# Minibinder designs against a protease inhibitor I42 family protein

The target is a protease inhibitor I42 family protein from an unclassified Methylobacterium.

Target sequence: MMEAVMTTLLKKRHIVTAIILTCSSISSALPNDDNIIDVTPAKDEPVKNSEAAVSVGDTFSIKLRSGSGLPTSWQCSSADESIVNVKENGWKRADGLADGLNGGKVGYEIASIFIISAIRPGITTVKCEYVWFTGEVNSTTKLLLNIH

Starting binder sequence: MNIKDFSKESLTRVLFFLFYIVQQIMLGEEPDVNFDLKQYEKFTEKEKKLIEEMAPILKKILDKYRDEKGKFKDKDEVKKEIMQVFKERWKEVN

Modelled complex:
């Protein structure tokens, strides 16, 4: 299937086909979603503020949704990494359908996953920004974390 | 190619098309060959040439992170590298 797209484009331009030559069968392992919390701002909400109390040693995941096919990313940081660590953990379709089954259409959402680790007692913020490839920030979500 | 002569609107159309293709590949989606070719054919010859120049750069990024089973080891890093390429081309346009 992927080869068919590449072959057709080769008749037009050699180089375009190079980006399409990929393995046709991919299986992804998704994180366990027991602790996945959706913190995506609403469409007309430029900044979302949330709060949570968490025990030292706990880990949990947040997800942040975005439109498919857009050259954008969610970028998260912790104001104090000695208290709370945040780490990228991939991205997937947000609609619950398995990757590789849905025909390549647009009009769905992508979920970006981050793992938050509570390291030491304290209060700090995880800030996530929705950023275009140009660097422009579109929206922000802030999670105030009370670690005990 | 001298990208300085592209409008920002023209560059944006090219970058969105390329990102769409890359994202579908990374999700393992089956391509809709006819749809993809119809979109490609709508571009001007200048835009098609840019697509042709950028495609191998993006493929090299994809191949760097793809394992022997065809899975992507770090989809976050792939996206970061692609967006950096896009950002660099954006800065070159007046």
């Amino acid at each position: 299937m992927m080869e068919a797209v590449m072959t057709t484009l080769l008749k037009k331009r050699h180089i375009v086909t190079a980006i399409i030559l990929t393995c046709s069968s991919i299986s992804s392992a998704l994180p366990n979603d027991d602790n996945i919390i959706d913190v995506t701002p609403a469409k007309d909400e430029p900044v979302k503020n949330s709060e949570a109390a968490v025990s030292v040693g706990d880990t949990f995941s947040i997800k942040l949704r975005s439109g498919s096919g857009l050259p954008t990313s969610w970028q998260c940081s912790s104001a104090d990494e000695s208290i709370v660590n945040v780490k990228e953990n991939g991205w997937k379709r947000a609609d619950g359908l398995a990757d590789g089954l849905n025909g390549g259409k647009v009009g769905y959402e992508i979920a970006s996953i981050f793992i938050i680790s509570a390291i030491r007692p304290g209060i700090t913020t995880v800030k996530c920004e929705y950023v275009w490839f140009t660097g422009e920030v579109n929206s922000t979500t802030k999670l105030l974390l009370n670690i005990h | 190619m001298n990208i300085k002569d592209f409008s920002k609107e023209s560059l944006t159309r090219v970058l969105f098309f390329l990102f769409y293709i890359v994202q579908q590949i990374m999700l393992g989606e089956e391509p809709d060959v006819n749809f993809d070719l119809k979109q490609y054919e709508k571009f001007t010859e200048k835009e098609k040439k840019l697509i042709e120049e950028m495609a191998p750069i993006l493929k090299k990024i994809l191949d760097k992170y793809r394992d022997e089973k065809g899975k992507f080891k770090d989809k976050d890093e792939v996206k970061k590298e692609i967006m950096q390429v896009f950002k660099e081309r954006w800065k070159e346009v007046n």

Every structure and every outcome below is a computed prediction; no assay has tested any of these designs.

## 1. p.Leu27Gly

The starting design is the first incumbent. Its Leu27, on helix 1, lies against the target's Trp91, Arg93 and Tyr108, and its backbone hydrogen-bonds to the backbone of the target's Gly100. This substitution removes the side chain.

The computed ranking of p.Leu27Gly against the target places it far below the incumbent, which stays. The backbone bond to Gly100 survives, but all the side-chain contacts go and the pose shifts. The likely reason is the loss of a hydrophobic side chain from a largely aromatic patch.

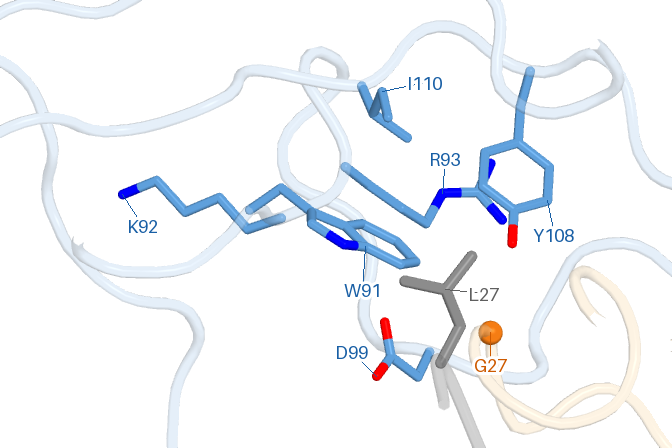
Close-up of p.Leu27Gly, with the old side chain in gray, the new residue in orange and the target's Trp91, Lys92, Arg93, Asp99, Tyr108 and Ile110 in blue. Throughout, dashed lines are the polar contacts of just the one model drawn; the text follows the consensus of the predictions, so the two can differ.

## 2. p.Asp76Ser

Asp76 is on helix 4. Its side chain hydrogen-bonds to the backbone of the target's Gly90 and touches Gly90 and Glu88, although Glu88 carries the same negative charge. Serine is shorter and neutral.

The verdict on p.Asp76Ser is that it seems, by prediction, to hurt binding badly, so the incumbent is unchanged. Ser76 still touches Glu88 but no longer reaches Gly90. Easing the charge clash evidently does not compensate; losing the Gly90 hydrogen bond is a plausible cause.

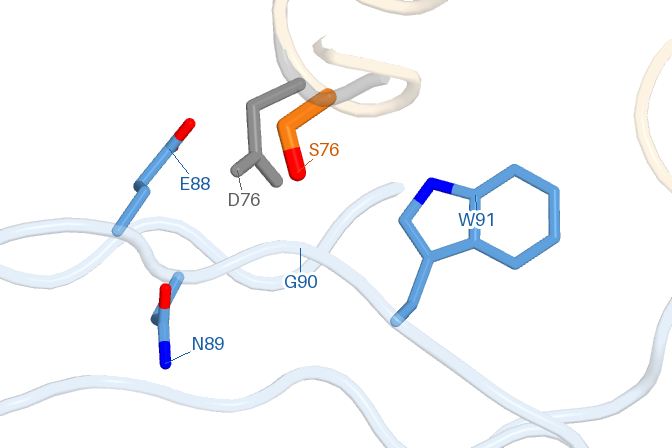
Close-up of p.Asp76Ser with the target's Glu88, Asn89, Gly90 and Trp91.

## 3. p.Glu52Phe/Lys75Leu/Met83Thr

Glu52, on helix 3, has no lasting contact with the target. Lys75 and Met83 are on helix 4. Lys75 hydrogen-bonds to the target's Trp91 through both backbone and side chain, and forms a salt bridge with Asp99. Met83 lies against Pro71, Thr72, Ser73 and Phe133.

Carrying p.Glu52Phe/Lys75Leu/Met83Thr, the binder is predicted to attach to the target much less firmly, and the incumbent holds. The model cannot place this variant reliably, so its new contacts cannot be read. Leucine cannot replace lysine's charge, and threonine offers less hydrophobic surface than methionine. Either change may contribute, but the three are not separated.

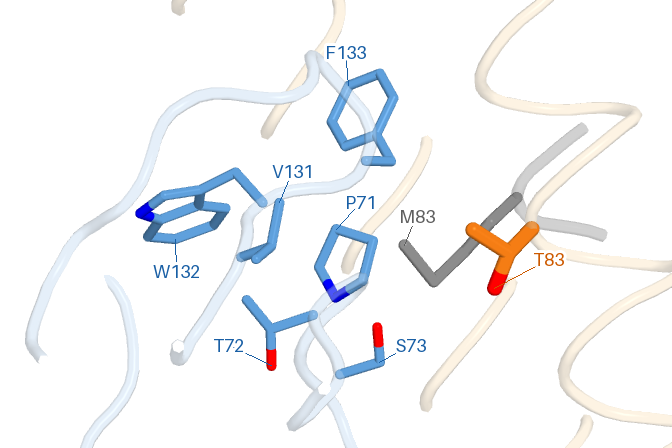
Close-up of p.Met83Thr with the target's Pro71, Thr72, Ser73, Val131, Trp132 and Phe133.

## 4. p.Gln23Arg/Pro31His/Ala55Met

Gln23, on helix 1, rests against the target's Trp91 and Ile110, and its side chain hydrogen-bonds to the backbone of Gly69. Pro31, in the loop after that helix, and Ala55, on helix 3, make no lasting target contact.

Engineered into the incumbent, p.Gln23Arg/Pro31His/Ala55Met is predicted to loosen binding greatly, so none of it is carried forward. Again the binder has no dependable placement. Arginine is larger than glutamine and charged, which may suit this contact-rich position poorly, but the other two substitutions could share the blame.

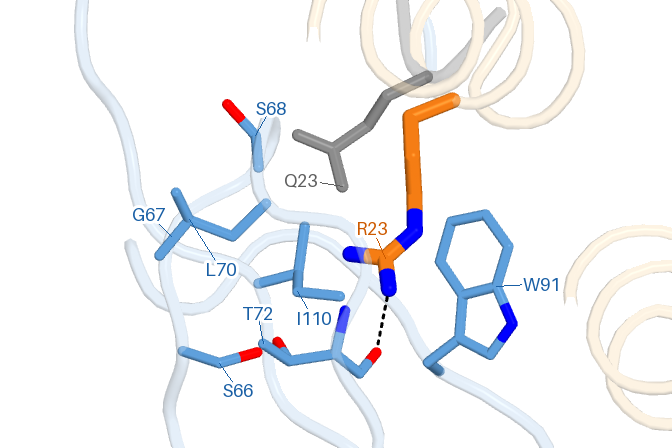
Close-up of p.Gln23Arg with the target's Ser66, Gly67, Ser68, Leu70, Thr72, Trp91 and Ile110.

## 5. p.Asp76Glu

This design returns to Asp76, which in the incumbent still bonds to the backbone of the target's Gly90 beside Glu88. Glutamate keeps the negative charge but is one carbon longer.

The binder is changed by p.Asp76Glu. What follows for predicted binding is severe impairment, and aspartate stays. Glu76 gains hydrogen bonds to the target's Ser73 and Trp91, yet it loses Gly90 and remains close to Glu88. Serine lost the same Gly90 bond, so that bond, rather than charge alone, may be what matters here.

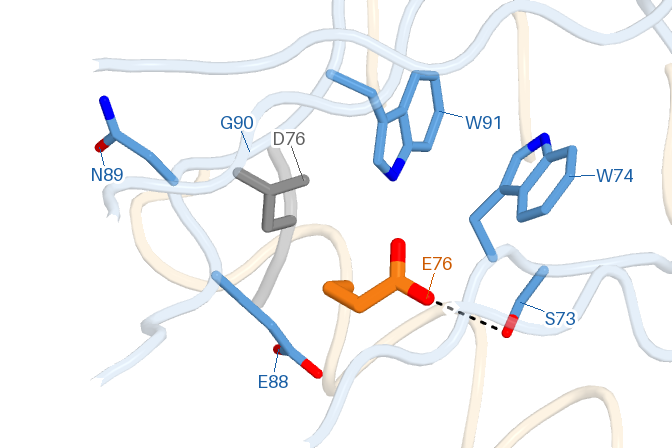
Close-up of p.Asp76Glu with the target's Ser73, Trp74, Glu88, Asn89, Gly90 and Trp91.

## 6. p.Glu52Asp

Glu52 sits on helix 3 without a lasting target contact. Aspartate shortens the side chain and preserves its charge.

It is the p.Glu52Asp variant whose binding is assessed here, and that binding is predicted to be about on par with the incumbent's. The incumbent is retained. Asp52 also lacks a lasting target contact, which fits a small effect. The pose shifts, costing Leu27 its backbone bond to the target's Gly100 and Lys75 its salt bridge with Asp99, so neither contact appears indispensable alone.

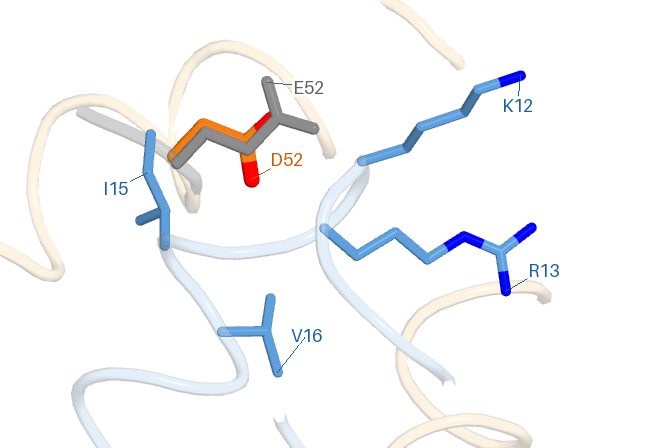
Close-up of p.Glu52Asp with the target's Lys12, Arg13, Ile15 and Val16.

## 7. p.Glu29Arg/Leu62Met/Lys80Arg

Glu29, in the loop after helix 1, forms a salt bridge with the target's Arg93, and its side chain hydrogen-bonds to the backbone of Gly103 and Gly104. Leu62, on helix 3, has no lasting target contact. Lys80, on helix 4, pairs with the target's Glu88.

The computed ranking of p.Glu29Arg/Leu62Met/Lys80Arg places it about level with the incumbent, which is kept. Arg29 gives up the salt bridge and sits near the like-charged Lys105, but still bonds to Gly103. Arg80 keeps the pairing with Glu88, as expected from its positive charge. Opposing effects within the group could be hidden.

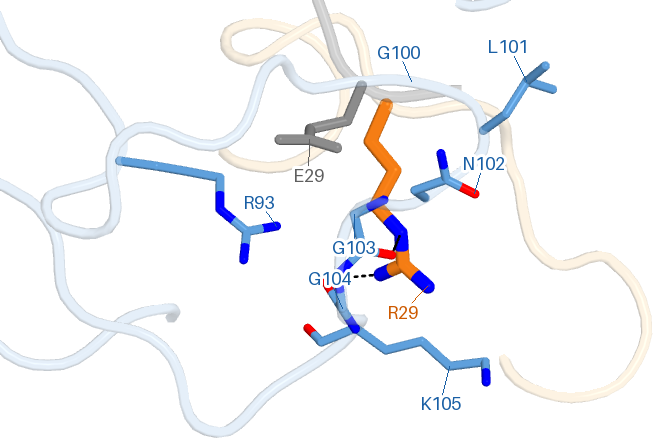
Close-up of p.Glu29Arg with the target's Arg93, Gly100, Leu101, Asn102, Gly103, Gly104 and Lys105.

## 8. p.Gln23Pro/Gly28Ser/Glu45Ser

Gln23 is the helix 1 residue that contacts the target's Gly69, Trp91 and Ile110. Gly28, just beyond that helix, grazes Gly100. Glu45, on helix 3, has no lasting target contact.

The verdict on p.Gln23Pro/Gly28Ser/Glu45Ser is that it seems, by prediction, to hurt binding badly; the incumbent remains. The variant has no reliable pose. Proline tends to disrupt a helix when placed within it, which is a reasonable suspicion here, though the group does not isolate it.

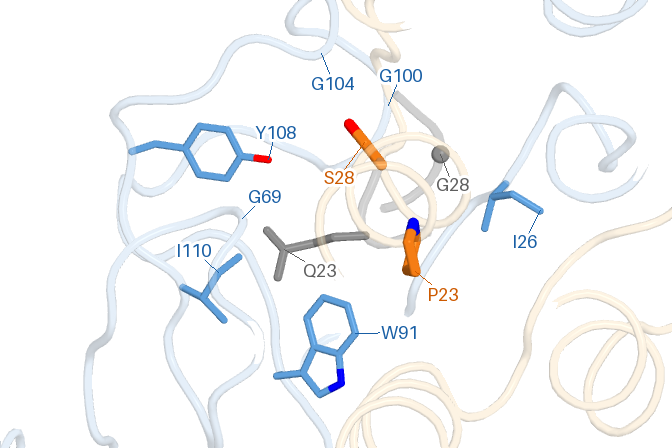
Close-up of p.Gln23Pro/Gly28Ser, laid onto the earlier design's pose, with the target's Ile26, Gly69, Trp91, Gly100, Gly104, Tyr108 and Ile110.

## 9. p.Gln24Lys

Gln24, on helix 1, hydrogen-bonds through its side chain to the backbone of the target's Gly104 and to Tyr108. Lysine is longer and positively charged.

Carrying p.Gln24Lys, the binder is predicted to attach to the target much less firmly, so glutamine stays. Lys24 retains the Gly104 bond and touches Val106, but loses Tyr108. Glu29 picks up a bond to Tyr108 without rescuing the design. Exchanging a neutral polar group for a charged one may be unfavorable here.

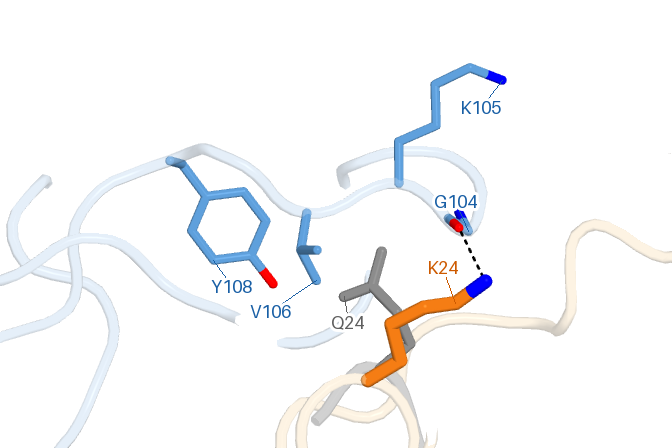
Close-up of p.Gln24Lys with the target's Gly104, Lys105, Val106 and Tyr108.

## 10. p.Val33Pro

Val33 stands at the start of helix 2 and makes no lasting contact with the target. Proline restricts the backbone at this position.

Engineered into the incumbent, p.Val33Pro is predicted to tighten binding, and it becomes part of the new incumbent. Pro33 has no lasting target contact either, so direct contacts do not explain the gain. Proline is often tolerated at the start of a helix, and a stiffer backbone there may help the binder hold its shape.

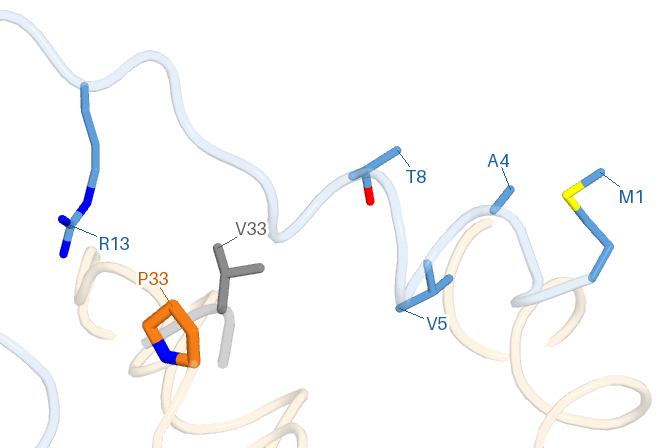
Close-up of p.Val33Pro with the target's Met1, Ala4, Val5, Thr8 and Arg13.

## 11. p.Trp90Tyr

With Pro33 in place, the next substitution is near the end of helix 4. Trp90 lies against the target's Phe133 and Thr134. Tyrosine is also aromatic, but smaller and with a hydroxyl group.

The binder is changed by p.Trp90Tyr. What follows for predicted binding is severe impairment, and tryptophan is kept. Tyr90 touches the same two residues, so the contact list does not account for the size of the drop. Tryptophan's larger aromatic surface may matter.

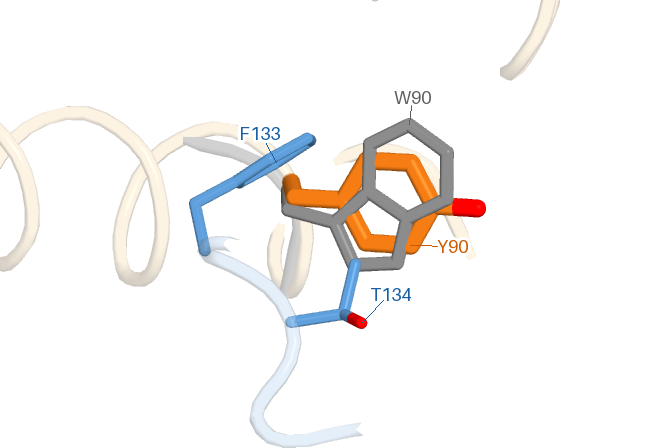
Close-up of p.Trp90Tyr, with the old binder laid onto the new pose, and the target's Phe133 and Thr134.

## 12. p.Tyr40Phe

Tyr40, on helix 2, rests against the target's Met2. Phenylalanine keeps the ring and removes the hydroxyl.

It is the p.Tyr40Phe variant whose binding is assessed here, and that binding is predicted to be much weaker than the incumbent's. Tyrosine therefore stays. The pose shifts and Phe40 has no lasting target contact. Losing one contact seems a thin explanation for so large a fall; the missing hydroxyl may matter, but its role is not clear.

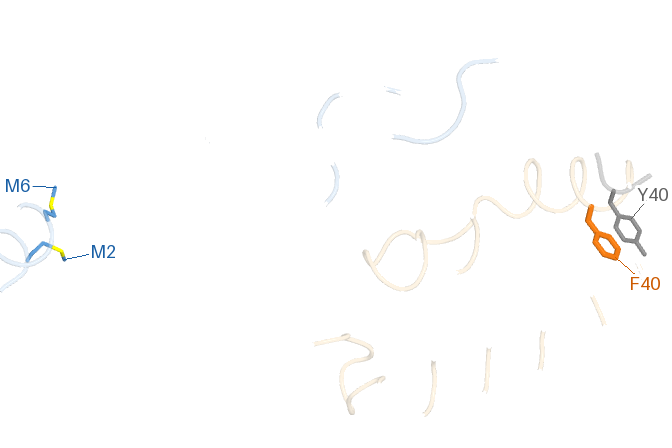
Close-up of p.Tyr40Phe with the target's Met2 and Met6.

## 13. p.Leu15Ala/Phe35His/Glu77Leu

Leu15, on helix 1, lies against the target's Phe133. Phe35, on helix 2, touches Val106. Glu77, on helix 4, sits near the like-charged Glu88.

The computed ranking of p.Leu15Ala/Phe35His/Glu77Leu places it far below the incumbent, which is unchanged. Ala15 still meets Phe133, while His35 and Leu77 have no lasting target contact. Less hydrophobic surface at positions 15 and 35 could contribute. Removing the like charge at 77 does not rescue the group, and no single substitution can be blamed.

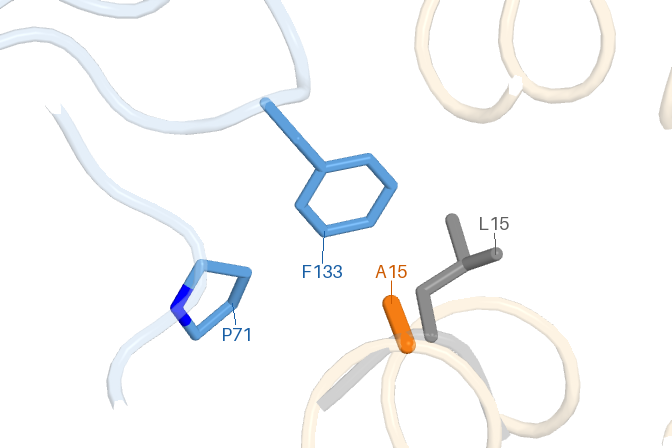
Close-up of p.Leu15Ala, with the old binder laid onto the new pose, and the target's Pro71 and Phe133.

## 14. p.Leu15Val/Phe19Trp/Gln23Glu

All three positions are on helix 1. Leu15 lies against the target's Phe133, and Phe19 against Gly69, Leu70 and Pro71. Gln23 touches Ser68, Trp91 and Ile110, and its side chain hydrogen-bonds to the backbone of Gly69.

The verdict on p.Leu15Val/Phe19Trp/Gln23Glu is that it seems, by prediction, to help binding. All three join Pro33 in the new incumbent. Val15 adds contact with Pro71; Trp19 adds Trp91 and a side-chain bond to the backbone of Leu70; Glu23 keeps its earlier contacts and adds a hydrogen bond to Tyr108. These additions may explain the gain, but not how it divides among the three.

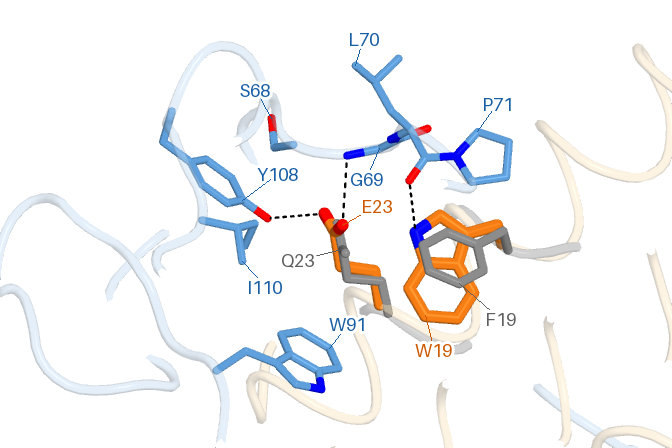
Close-up of p.Phe19Trp/Gln23Glu, with the old binder laid onto the new pose, and the target's Ser68, Gly69, Leu70, Pro71, Trp91, Tyr108 and Ile110.

## 15. p.Asp36Val/Arg66Glu/Lys80Arg

Asp36, on helix 2, touches the target's Ile20. Arg66, in the loop before helix 4, touches Thr22. Lys80 forms its salt bridge with Glu88.

Carrying p.Asp36Val/Arg66Glu/Lys80Arg, the binder is predicted to attach to the target with about equal firmness, so the incumbent stands. Val36 and Glu66 lose their target contacts, while Arg80 preserves the salt bridge. The first two contacts may contribute little, though compensation within the group is possible.

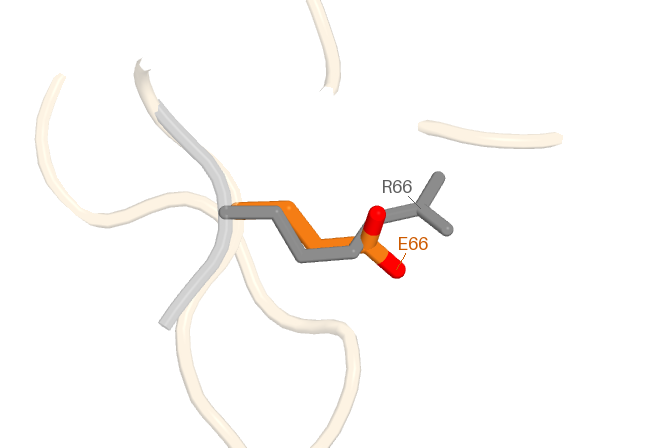
Close-up of p.Arg66Glu, with the old binder laid onto the new pose; no target residue is close enough to be drawn.

## 16. p.Leu37Ser

Leu37, on helix 2, only brushes the target's Val16. Serine is smaller and polar.

Engineered into the incumbent, p.Leu37Ser is predicted to preserve binding at about the same level, and leucine is retained. Ser37 rests against the target's Arg13 instead. Elsewhere, Trp19 loses Trp91 and Glu52 loses Ile15. The slight original contact probably explains why so marked a change in polarity costs little.

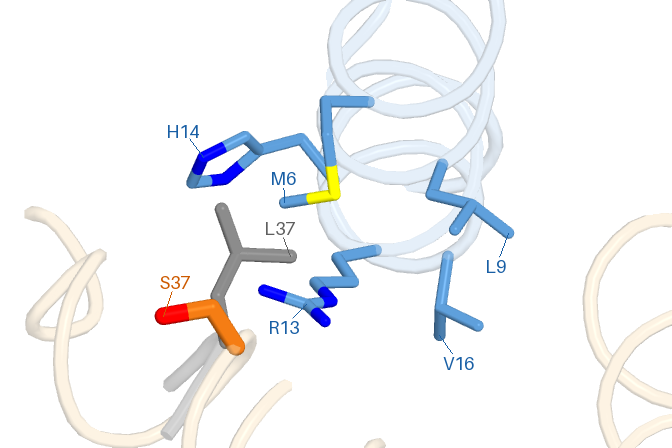
Close-up of p.Leu37Ser with the target's Met6, Leu9, Arg13, His14 and Val16.

## 17. p.Glu41Tyr/Ile51Val/Leu62Tyr

Glu41, on helix 2, skims the target's Arg13. Ile51 and Leu62 are on helix 3; Ile51 has no lasting target contact, and Leu62 skims Ile19.

The binder is changed by p.Glu41Tyr/Ile51Val/Leu62Tyr. What follows for predicted binding is no clear net effect, and the incumbent is kept. Tyr41 has no lasting contact, Val51 reaches Leu9, and Tyr62 lightly meets Glu3 and Met6. These positions were marginal beforehand, which may be why rearranging them matters little.

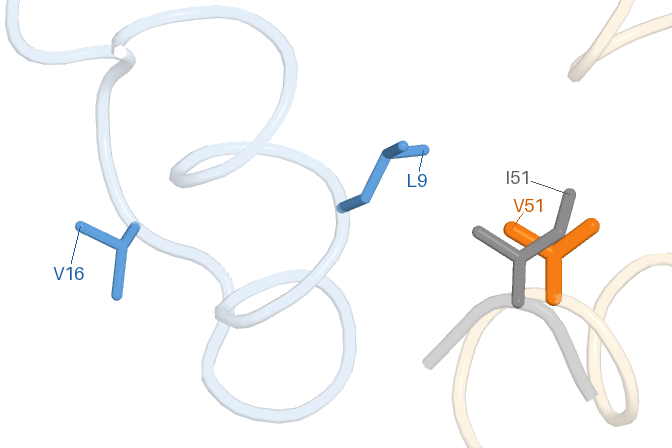
Close-up of p.Ile51Val with the target's Leu9 and Val16.

## The best design

The overall best is the incumbent carrying p.Leu15Val/Phe19Trp/Gln23Glu/Val33Pro. It is predicted to bind better than the starting design.

Best binder sequence: MNIKDFSKESLTRVVFFLWYIVEQIMLGEEPDPNFDLKQYEKFTEKEKKLIEEMAPILKKILDKYRDEKGKFKDKDEVKKEIMQVFKERWKEVN

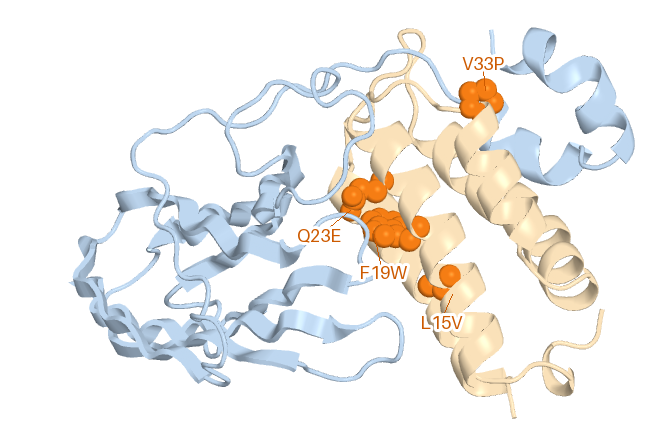
The whole complex of the best design, with the target in pale blue, the binder in pale orange, and the side chains that differ from the start shown as orange spheres.

## What this target wants from a binder

The predictions favor a binder whose helices 1 and 4 cover the target's Pro71, Trp91, Tyr108 and Phe133 with large hydrophobic side chains. Position 27 needs more than glycine, and leucine serves well. Position 90 favors tryptophan over tyrosine. Valine at 15 and tryptophan at 19 belong to a favorable group, but neither has been tested alone. Phe16, Met26 and Phe86 also line this surface; their importance is inferred from contacts only.

Polar positions look more exacting. Position 76 favors aspartate, which reaches the backbone of the target's Gly90; neither serine nor glutamate keeps that bond, and both are predicted to be much worse. Position 24 favors neutral glutamine over lysine. At position 23, glutamate appears in a favorable group, while arginine and proline appear in strongly unfavorable ones, so each verdict remains shared. At position 80, either lysine or arginine can pair with the target's Glu88.

Direct contact is not everything. Proline at 33 is favored without touching the target, and tyrosine at 40 is strongly preferred over phenylalanine for reasons the contacts leave unclear. By contrast, aspartate at 52 and serine at 37 are predicted to change little, and the grouped substitutions at 29, 36, 41, 51, 62 and 66 show no clear net cost.

The predictions therefore favor keeping the hydrophobic face and the precise polar contacts intact, and exploring the lightly touching positions on helices 2 and 3. They advise against stripping side chains from the central patch, putting proline within helix 1, or assuming that a similar residue will substitute safely.